# Nanobody variants against a bacterial thioredoxin

The starting design was a 119-residue nanobody (VHH) with no reliably predicted position on its target, a thioredoxin from Gammaproteobacteria. All structures and outcomes below are predictions, with no binding measurements behind them.

Target sequence: MTNQVIKLNDQNFESLNKKDAKLVVRLWAEWCAPCQMMSPIYEQVADNLADENIIMGELNIDDFPSVAAKLAVRSIPTVVVFKNGKEINRSVGMMPAPELQALILKD

Starting nanobody: QGQLVESGGGLVQPGGSLRLSCADAGSDISGDPLAWYRQAPGKERELVARIAPDLSAVYADFVKGRFTISRDNAKSTLYLQMNSLKPEDTAMYYCARSRYLPYGVNLYWGQGTRVTVSA

Modelled complex:
Amino acid sequence: MTNQVIKLNDQNFESLNKKDAKLVVRLWAEWCAPCQMMSPIYEQVADNLADENIIMGELNIDDFPSVAAKLAVRSIPTVVVFKNGKEINRSVGMMPAPELQALILKD
Amino acid sequence: QGQLVESGGGLVQPGGSLRLSCADAGSDISGDPLAWYRQAPGKERELVARIAPDLSAVYADFVKGRFTISRDNAKSTLYLQMNSLKPEDTAMYYCARSRYLPYGVNLYWGQGTRVTVSA
């Protein structure tokens, strides 16, 4: 993990979602091969957006399945984008870096 | 695709045993990772055990050899044998099926079966 991707848990997910920044959450699991393939892509996008007011996080659904349930996650990997504490965008499945970056920057 | 249906829960005394089943009738589960999760009152849902298509299994630390996950692909059924039950094992138990796709994994959950371990 780079310094740009925050490991989320049930406590810091709530507190970070209150900040005046976009919060991006990647939901994943260790056994999920597409999730593992997406990790370097997600890290590159986090590096590309390091100067933006954007918090890039990831949440392991085996460690925190209640957060995944709260977000109604039915597939992994899933990326959810929050602004002002509200979900504004979501994507399901791994995707290339330009597409992921566009999803995150979209309002 | 079928519907995941858990059964085998109930009330049991400490030290007792239960066998949970989860069936997905009419579905071919042979290529899918399968898992049991539980949620105790006032606690977060947590992984209990996972079994891969190659039958390798991973257990949560709290299991400590008391539970055994297994699968019968011909019957489209997942099992959890729970021995030496303790009051802290009281929870709603959920089965989960992971359908592998080329770009992701679909997650399917059952509705749960209740296990109560009381003195």
């Amino acid at each position: 993990m780079t310094n740009q991707v925050i490991k989320l848990n049930d406590q810091n997910f709530e507190s970070l979602n209150k900040k005046d920044a976009k919060l991006v959450v990647r939901l994943w699991a260790e056994w999920c091969a597409p999730c593992q393939m997406m990790s370097p892509i997600y890290e590159q996008v986090a590096d590309n957006l390091a100067d933006e007011n954007i918090i890039m996080g990831e949440l392991n659904i085996d460690d925190f399945p209640s957060v995944a349930a709260k977000l109604a996650v039915r597939s992994i990997p899933t990326v959810v984008v929050f602004k002002n504490g509200k979900e504004i965008n979501r994507s399901v499945g791994m995707m290339p870096a330009p597409e992921l970056q566009a999803l995150i920057l979209k309002d | 695709q079928g519907q995941l249906v858990e059964s085998g829960g109930g009330l049991v005394q400490p030290g007792g045993s239960l066998r949970l089943s989860c069936a997905d009738a009419g579905s071919d589960i042979s290529g899918d990772p399968l898992a049991w999760y539980r949620q105790a009152p006032g606690k977060e849902r947590e992984l209990v055990a996972r079994i891969a298509p190659d039958l390798s299994a991973v257990y949560a630390d709290f299991v400590k050899g008391r539970f055994t996950i297994s699968r019968d692909n011909a019957k489209s059924t997942l099992y959890l044998q729970m021995n030496s039950l303790k009051p802290e094992d009281t929870a709603m138990y959920y089965c989960a099926r992971s359908r592998y796709l080329p770009y992701g994994v679909n997650l399917y959950w059952g509705q749960g079966t209740r296990v109560t371990v009381s003195a």

Residues are numbered sequentially along each chain, not by an antibody scheme. Each trial mutated the working design, the best nanobody up to that point, and was compared with it.

## 1. Y103→M

Y103 in CDR3, which had no assignable target contacts, became a flexible methionine. The calculation was essentially indifferent, and tyrosine stayed. Removing the ring left the pose uncertain.

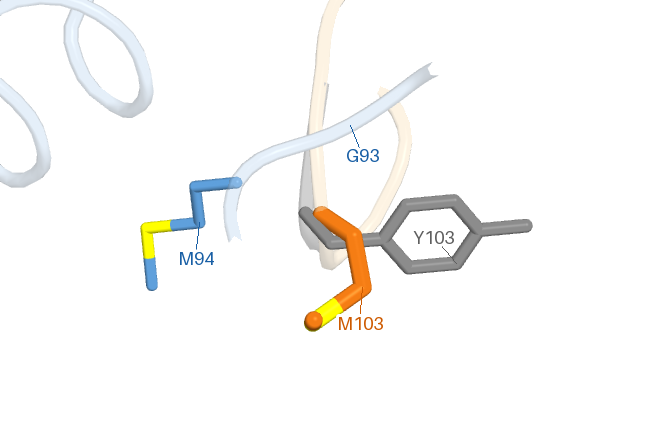
Y103→M is shown with target G93 and M94, the old side chain in gray, the new one in orange and target residues in blue. Here and below, any dashes link polar atoms that lie close in one sampled model; the text follows the consensus of the predictions, so the two can differ.

## 2. R50→V/L107→H

R50 in CDR2 became a small, uncharged valine, and L107 in CDR3 a more polar histidine; neither had an established partner. The pair was disfavored by the calculation and dropped. No dependable pose emerged to explain why.

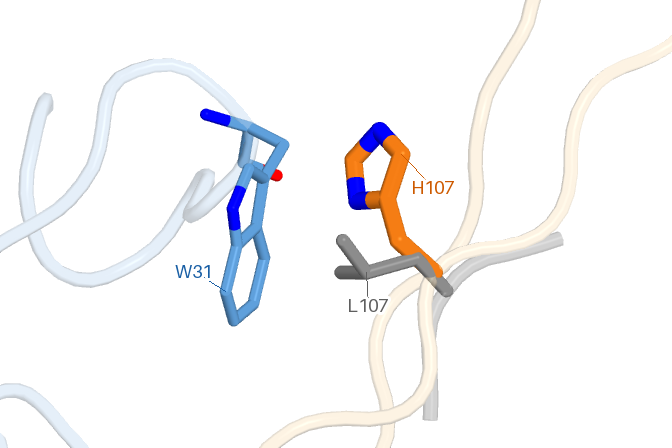
L107→H is shown with target W31, the old binder superposed on the new pose.

## 3. R50→L/Y103→F/L107→Y

With the contacts still undefined, this trial removed the charge of R50 and the hydroxyl of Y103 and made position 107 aromatic. The calculation disfavored the combination. It could not be placed reliably either, so the cause remained open.

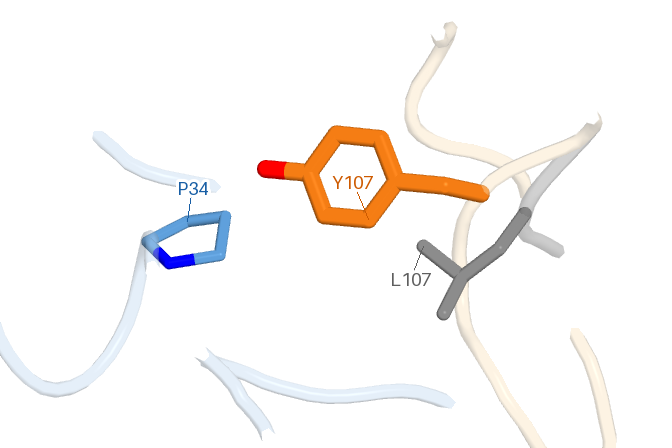
L107→Y appears with target P34, the old binder overlaid on the new pose.

## 4. R50→D/Y100→R/N106→Q

The charge at position 50 was reversed, while in CDR3 Y100 became a cationic arginine and N106 grew by one methylene. None had known contacts. This variant was disfavored and set aside, its pose too uncertain to link the result to any charge pairing.

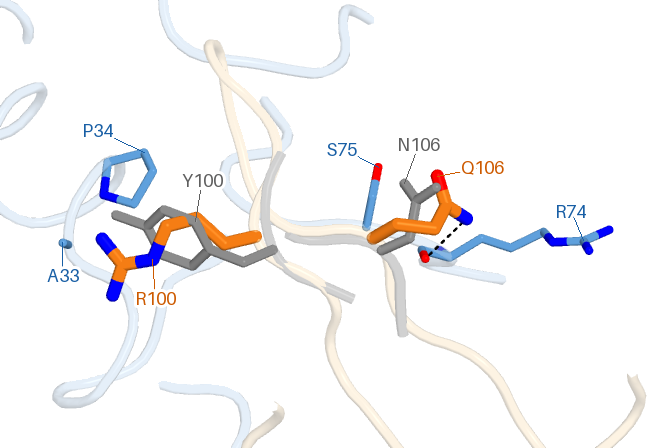
N106→Q and Y100→R are drawn with target A33, P34, R74 and S75.

## 5. N106→L

Leucine replaced N106, whose partners were unresolved, keeping roughly its size but removing its ability to form side-chain hydrogen bonds. The calculation disfavored the mutation. The amide may have been useful, although no trustworthy pose supported that inference.

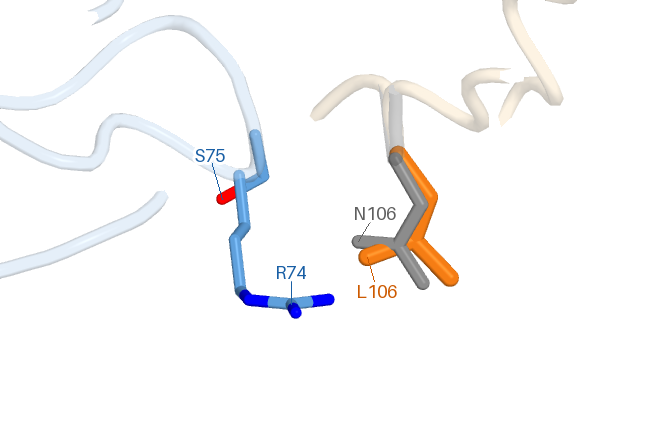
N106→L is shown with target R74 and S75.

## 6. R50→Y/Y103→R/L107→H

Arginine and tyrosine traded places between CDR2 and CDR3, and L107 became histidine, all at sites without defined contacts. The set was disfavored by the calculation. The nanobody remained unplaced, and the three effects could not be separated.

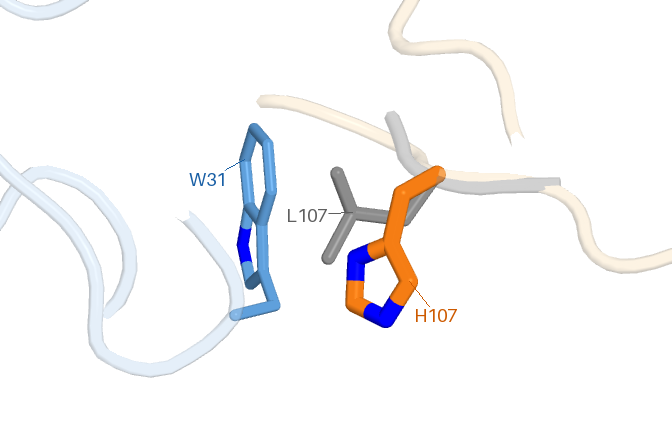
L107→H is drawn with target W31, the old binder aligned to the new pose.

## 7. Y100→V

A compact, branched valine replaced Y100, which had no identified partner. The calculation showed no real preference, so tyrosine was retained. The smaller side chain did not settle the pose.

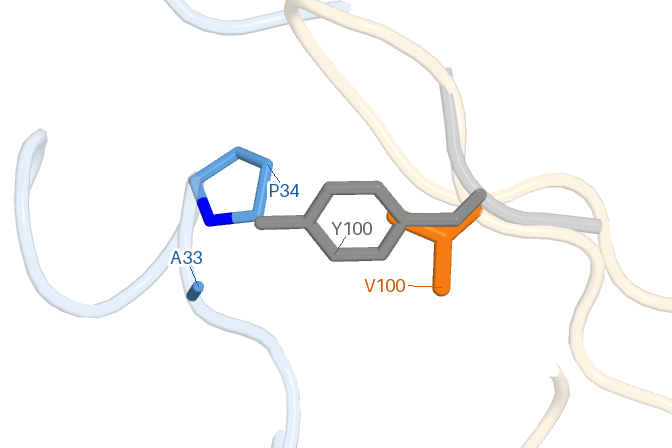
Y100→V appears with target A33 and P34.

## 8. L107→F

L107, its surroundings still unclear, became phenylalanine, also hydrophobic but larger and flatter. The calculation disfavored it. Shape may therefore have mattered here, though there were no reliable contacts to confirm this.

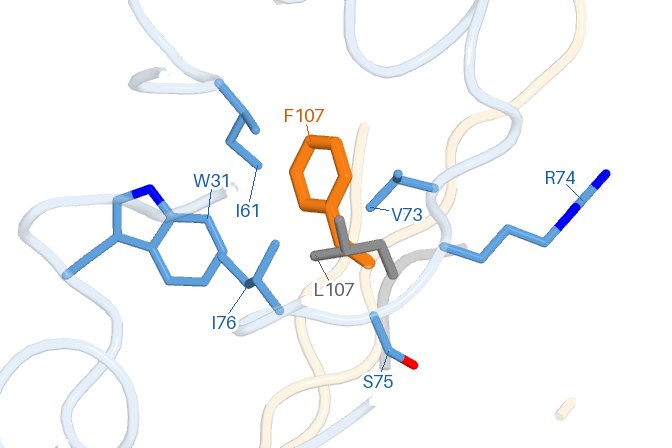
L107→F is shown with target W31, I61, V73, R74, S75 and I76.

## 9. R50→Y/Y103→F/V105→W

Aromatic rings replaced R50 and the small CDR3 residue V105, and Y103 lost its hydroxyl; no contacts could be assigned to any of them. These mutations were disfavored and discarded. The added bulk produced no credible interface to interpret.

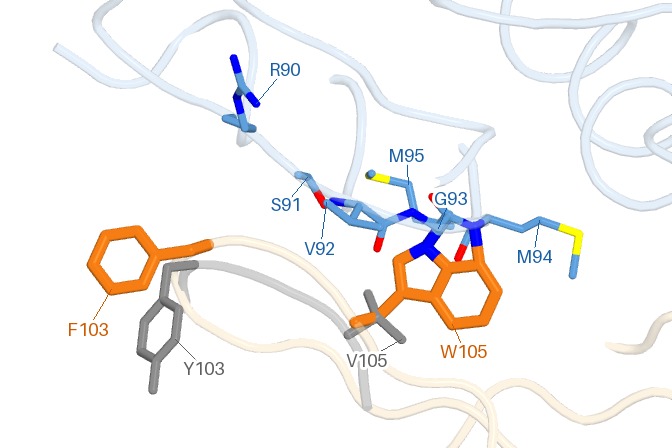
V105→W and Y103→F appear with target R90, S91, V92, G93, M94 and M95, the old binder superposed on the new pose.

## 10. Y100→W

Y100, still without a defined partner, was enlarged to tryptophan. The calculation disfavored the change, leaving the starting sequence as the working design. Since valine had been tolerated, excess bulk was a possible cause, but the pose stayed unresolved.

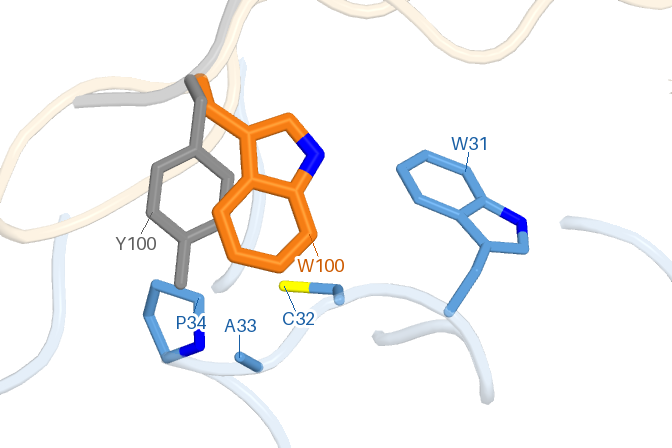
Y100→W is drawn with target W31, C32, A33 and P34.

## 11. G104→N

G104 in CDR3, with no side chain and no assignable contacts, became asparagine. The mutation was strongly favored by the calculation and entered the working design.

The nanobody now adopted a defined pose, in which N104 hydrogen-bonded to target S75 and rested against target V92. The amide probably anchored CDR3 between these two stretches of the target, and replacing glycine may also have reduced the loop's flexibility.

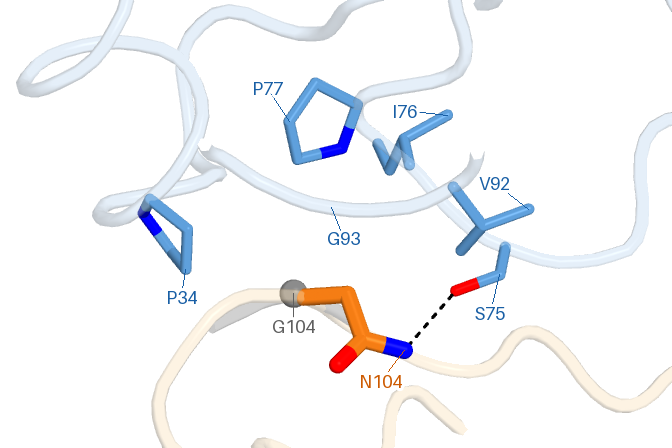
G104→N is shown with target P34, S75, I76, P77, V92 and G93.

## 12. P33→N/A52→F/S98→G

The nanobody's P33 in CDR1 and A52 in CDR2, neither in steady contact, became asparagine and phenylalanine. S98 in CDR3, which lay against target W31, became glycine. The calculation favored the set, and all three were carried forward.

N33 and F52 both met target W31, while G98 made no lasting contact. Binder L107 gained packing against target S75, whereas binder R45 and Y100 lost theirs against target P65 and P34, respectively. Better coverage of the tryptophan's broad ring plausibly explained the gain, but no single mutation could be credited.

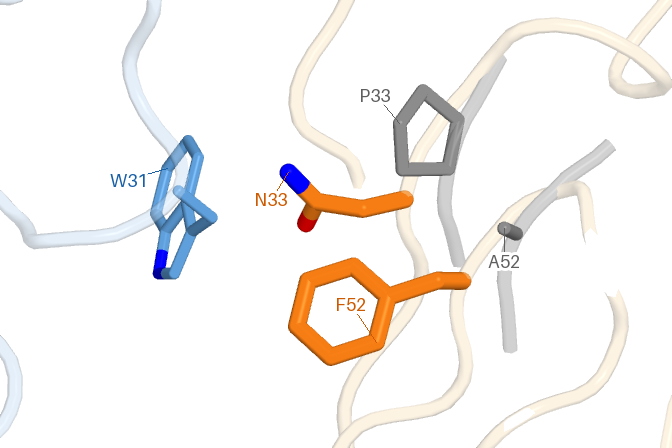
P33→N and A52→F appear with target W31.

## 13. Y100→M/N106→H/L107→Y

Methionine replaced Y100, which had leaned on target W31 and hydrogen-bonded to its backbone. Histidine replaced N106, a hydrogen-bond partner of target S75. Tyrosine replaced L107, which had lain along target R74, S75 and I76, pairing backbones with R74. The combination was disfavored and not kept.

M100 only grazed target A33 and P34, as H106 did target R74 and S75, and binder E44 stopped packing against target S66. Y107 kept the leucine's contacts, reached target W31 and I61, and hydrogen-bonded to the backbone of target V73. The hydrogen bonds lost at 100 and 106 may have outweighed these additions.

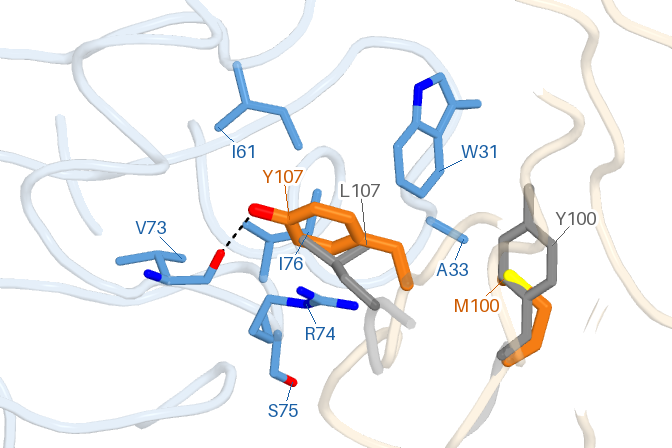
L107→Y and Y100→M are drawn with target W31, A33, I61, V73, R74, S75 and I76.

## 14. Y103→R/L107→M

Y103, which packed against target M94 and shared a backbone hydrogen bond with it, became arginine. L107, lying along target R74 to I76, became methionine. Favored by the calculation, this variant became the working design.

R103 kept the backbone bond and traded the packing for another hydrogen bond to the backbone of target M94. M107 preserved the leucine's contacts and added target W31, I61 and V73, while framework Y37 gained packing against target D62. Unbranched, flexible methionine probably followed this largely hydrophobic surface better, although its contribution was not separated from the arginine's.

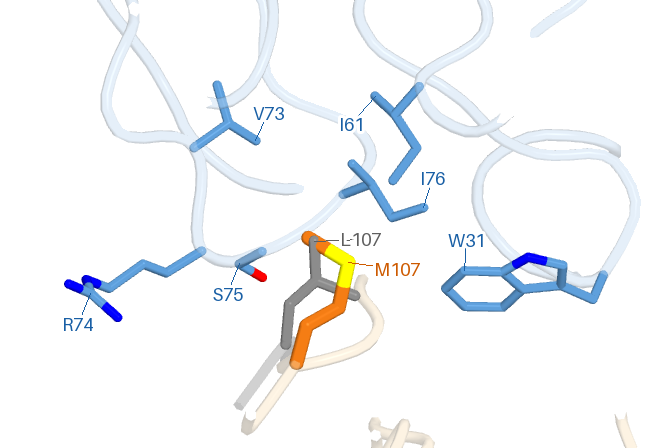
L107→M is shown with target W31, I61, V73, R74, S75 and I76.

## 15. R103→P

Proline replaced R103, which was hydrogen-bonded to the main chain of target M94. The calculation strongly disfavored this mutation, and arginine stayed. The variant had no reliable pose. Proline lacks an amide hydrogen and restricts the backbone, so it probably disrupted the pairing with target M94 or the shape of CDR3.

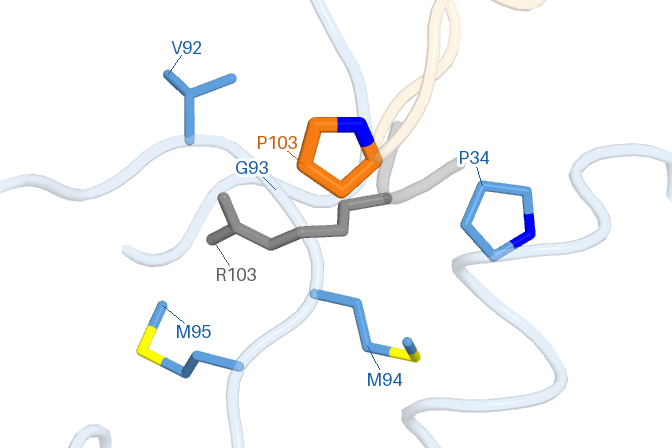
R103→P appears with target P34, V92, G93, M94 and M95.

## 16. F52→Y/M107→Y

Tyrosines replaced F52, which touched target W31, and M107, which spanned target W31, I61 and V73 to I76. The pair was heavily disfavored by the calculation and dropped.

Y52 still met target W31. Y107 retained target W31, I61 and the backbone bond to R74 but no longer packed along V73 to I76, and binder Y37 lost its packing against target D62. A rigid ring may have fitted less well than methionine, though the new hydroxyl at 52 could also have contributed.

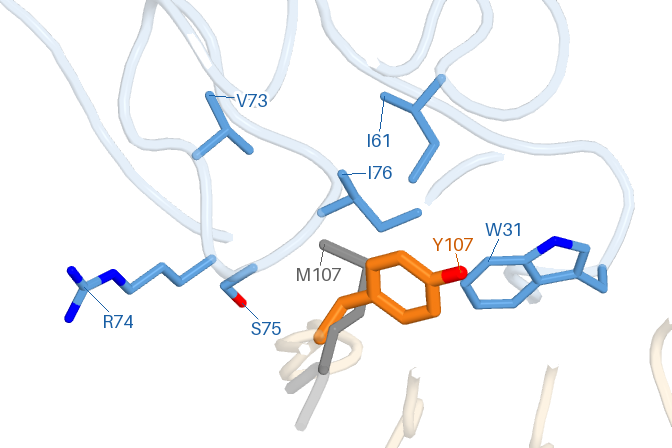
M107→Y is drawn with target W31, I61, V73, R74, S75 and I76.

## 17. N106→S

N106, hydrogen-bonded to target S75, was shortened to serine. The calculation disfavored the change, so asparagine remained.

S106 merely brushed target R74 and S75. Binder V105 lost contact with target P34, and M107 with target W31. Binder Y37 shifted its packing from target D62 to P65, and the backbone of binder R45 gained a hydrogen bond to target S66. Serine was probably too short to preserve the bond to target S75, letting the interface slip.

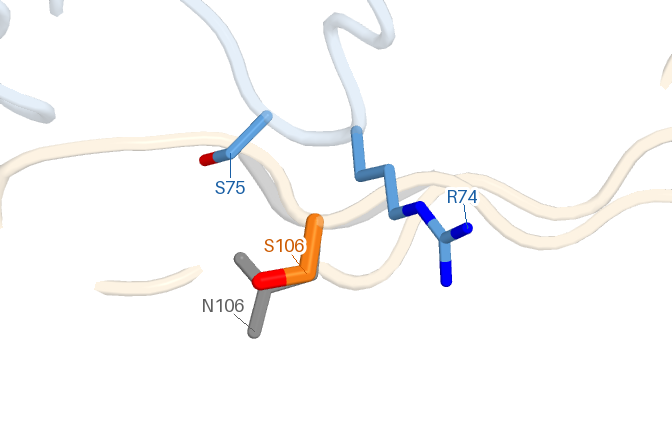
N106→S is shown with target R74 and S75.

## 18. R50→I/Y100→F/R103→N

Isoleucine replaced R50, which formed a salt bridge with target D62 and lay against target W31. Y100 and R103, hydrogen-bonded to the backbones of target W31 and M94 respectively, became phenylalanine and asparagine. The calculation disfavored the set by a wide margin, and it was not adopted.

No dependable pose remained. Removing the salt-bridging charge along with other polar groups was a plausible cause, but the individual costs were unknown.

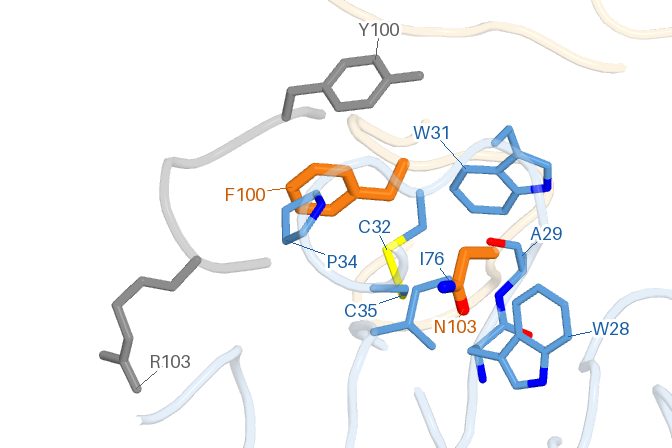
R103→N and Y100→F appear with target W28, A29, W31, C32, P34, C35 and I76, the variant superposed on the earlier design's pose.

## The resulting design and its interface

The best design came from trial 14 and carried P33→N/A52→F/S98→G/Y103→R/G104→N/L107→M. It was strongly favored over the start and had a confidently predicted interface.

Final nanobody: QGQLVESGGGLVQPGGSLRLSCADAGSDISGDNLAWYRQAPGKERELVARIFPDLSAVYADFVKGRFTISRDNAKSTLYLQMNSLKPEDTAMYYCARGRYLPRNVNMYWGQGTRVTVSA

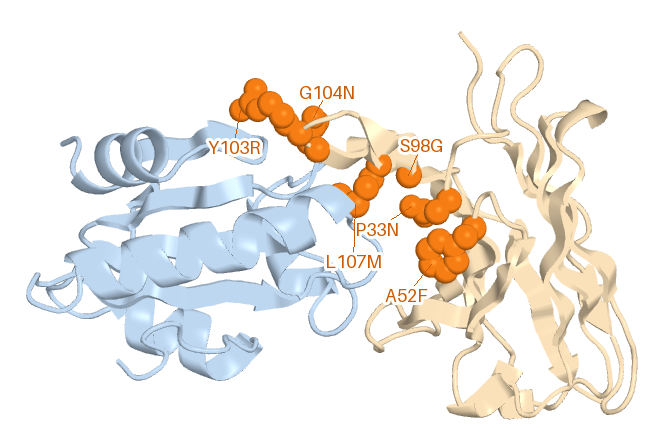
The whole final complex is shown with the target in pale blue, the binder in pale orange and side chains that differ from the start as orange spheres.

The predictions favored a binder that surrounded target W31 and laid CDR3 along target V73 to I76. The clearest preference was for asparagine over glycine at 104, bridging target S75 and V92. Asparagine at 106 also bonded to target S75. Between them, the small hydrophobic V105 covered target W31, C32 and P34, while its backbone bonded to target S75 and I76. Flexible methionine at 107 and arginine at 103 were favored together, pairing backbones with target R74 and M94, respectively.

Around target W31, the preferred binder supplied an aromatic F52, a hydrogen-bonding Y100 and a cationic R50, which joined framework Y37 in engaging target D62. Framework E44 hydrogen-bonded to target S66 but sat near the like-charged target D10, a possible liability that went untested.

The predictions argued against proline at 103 and serine at 106 and, in the unplaced starting design, against tryptophan at 100, leucine at 106 and phenylalanine at 107. Every variant that replaced R50 or put tyrosine or histidine at 107 was also disfavored, although always alongside other mutations.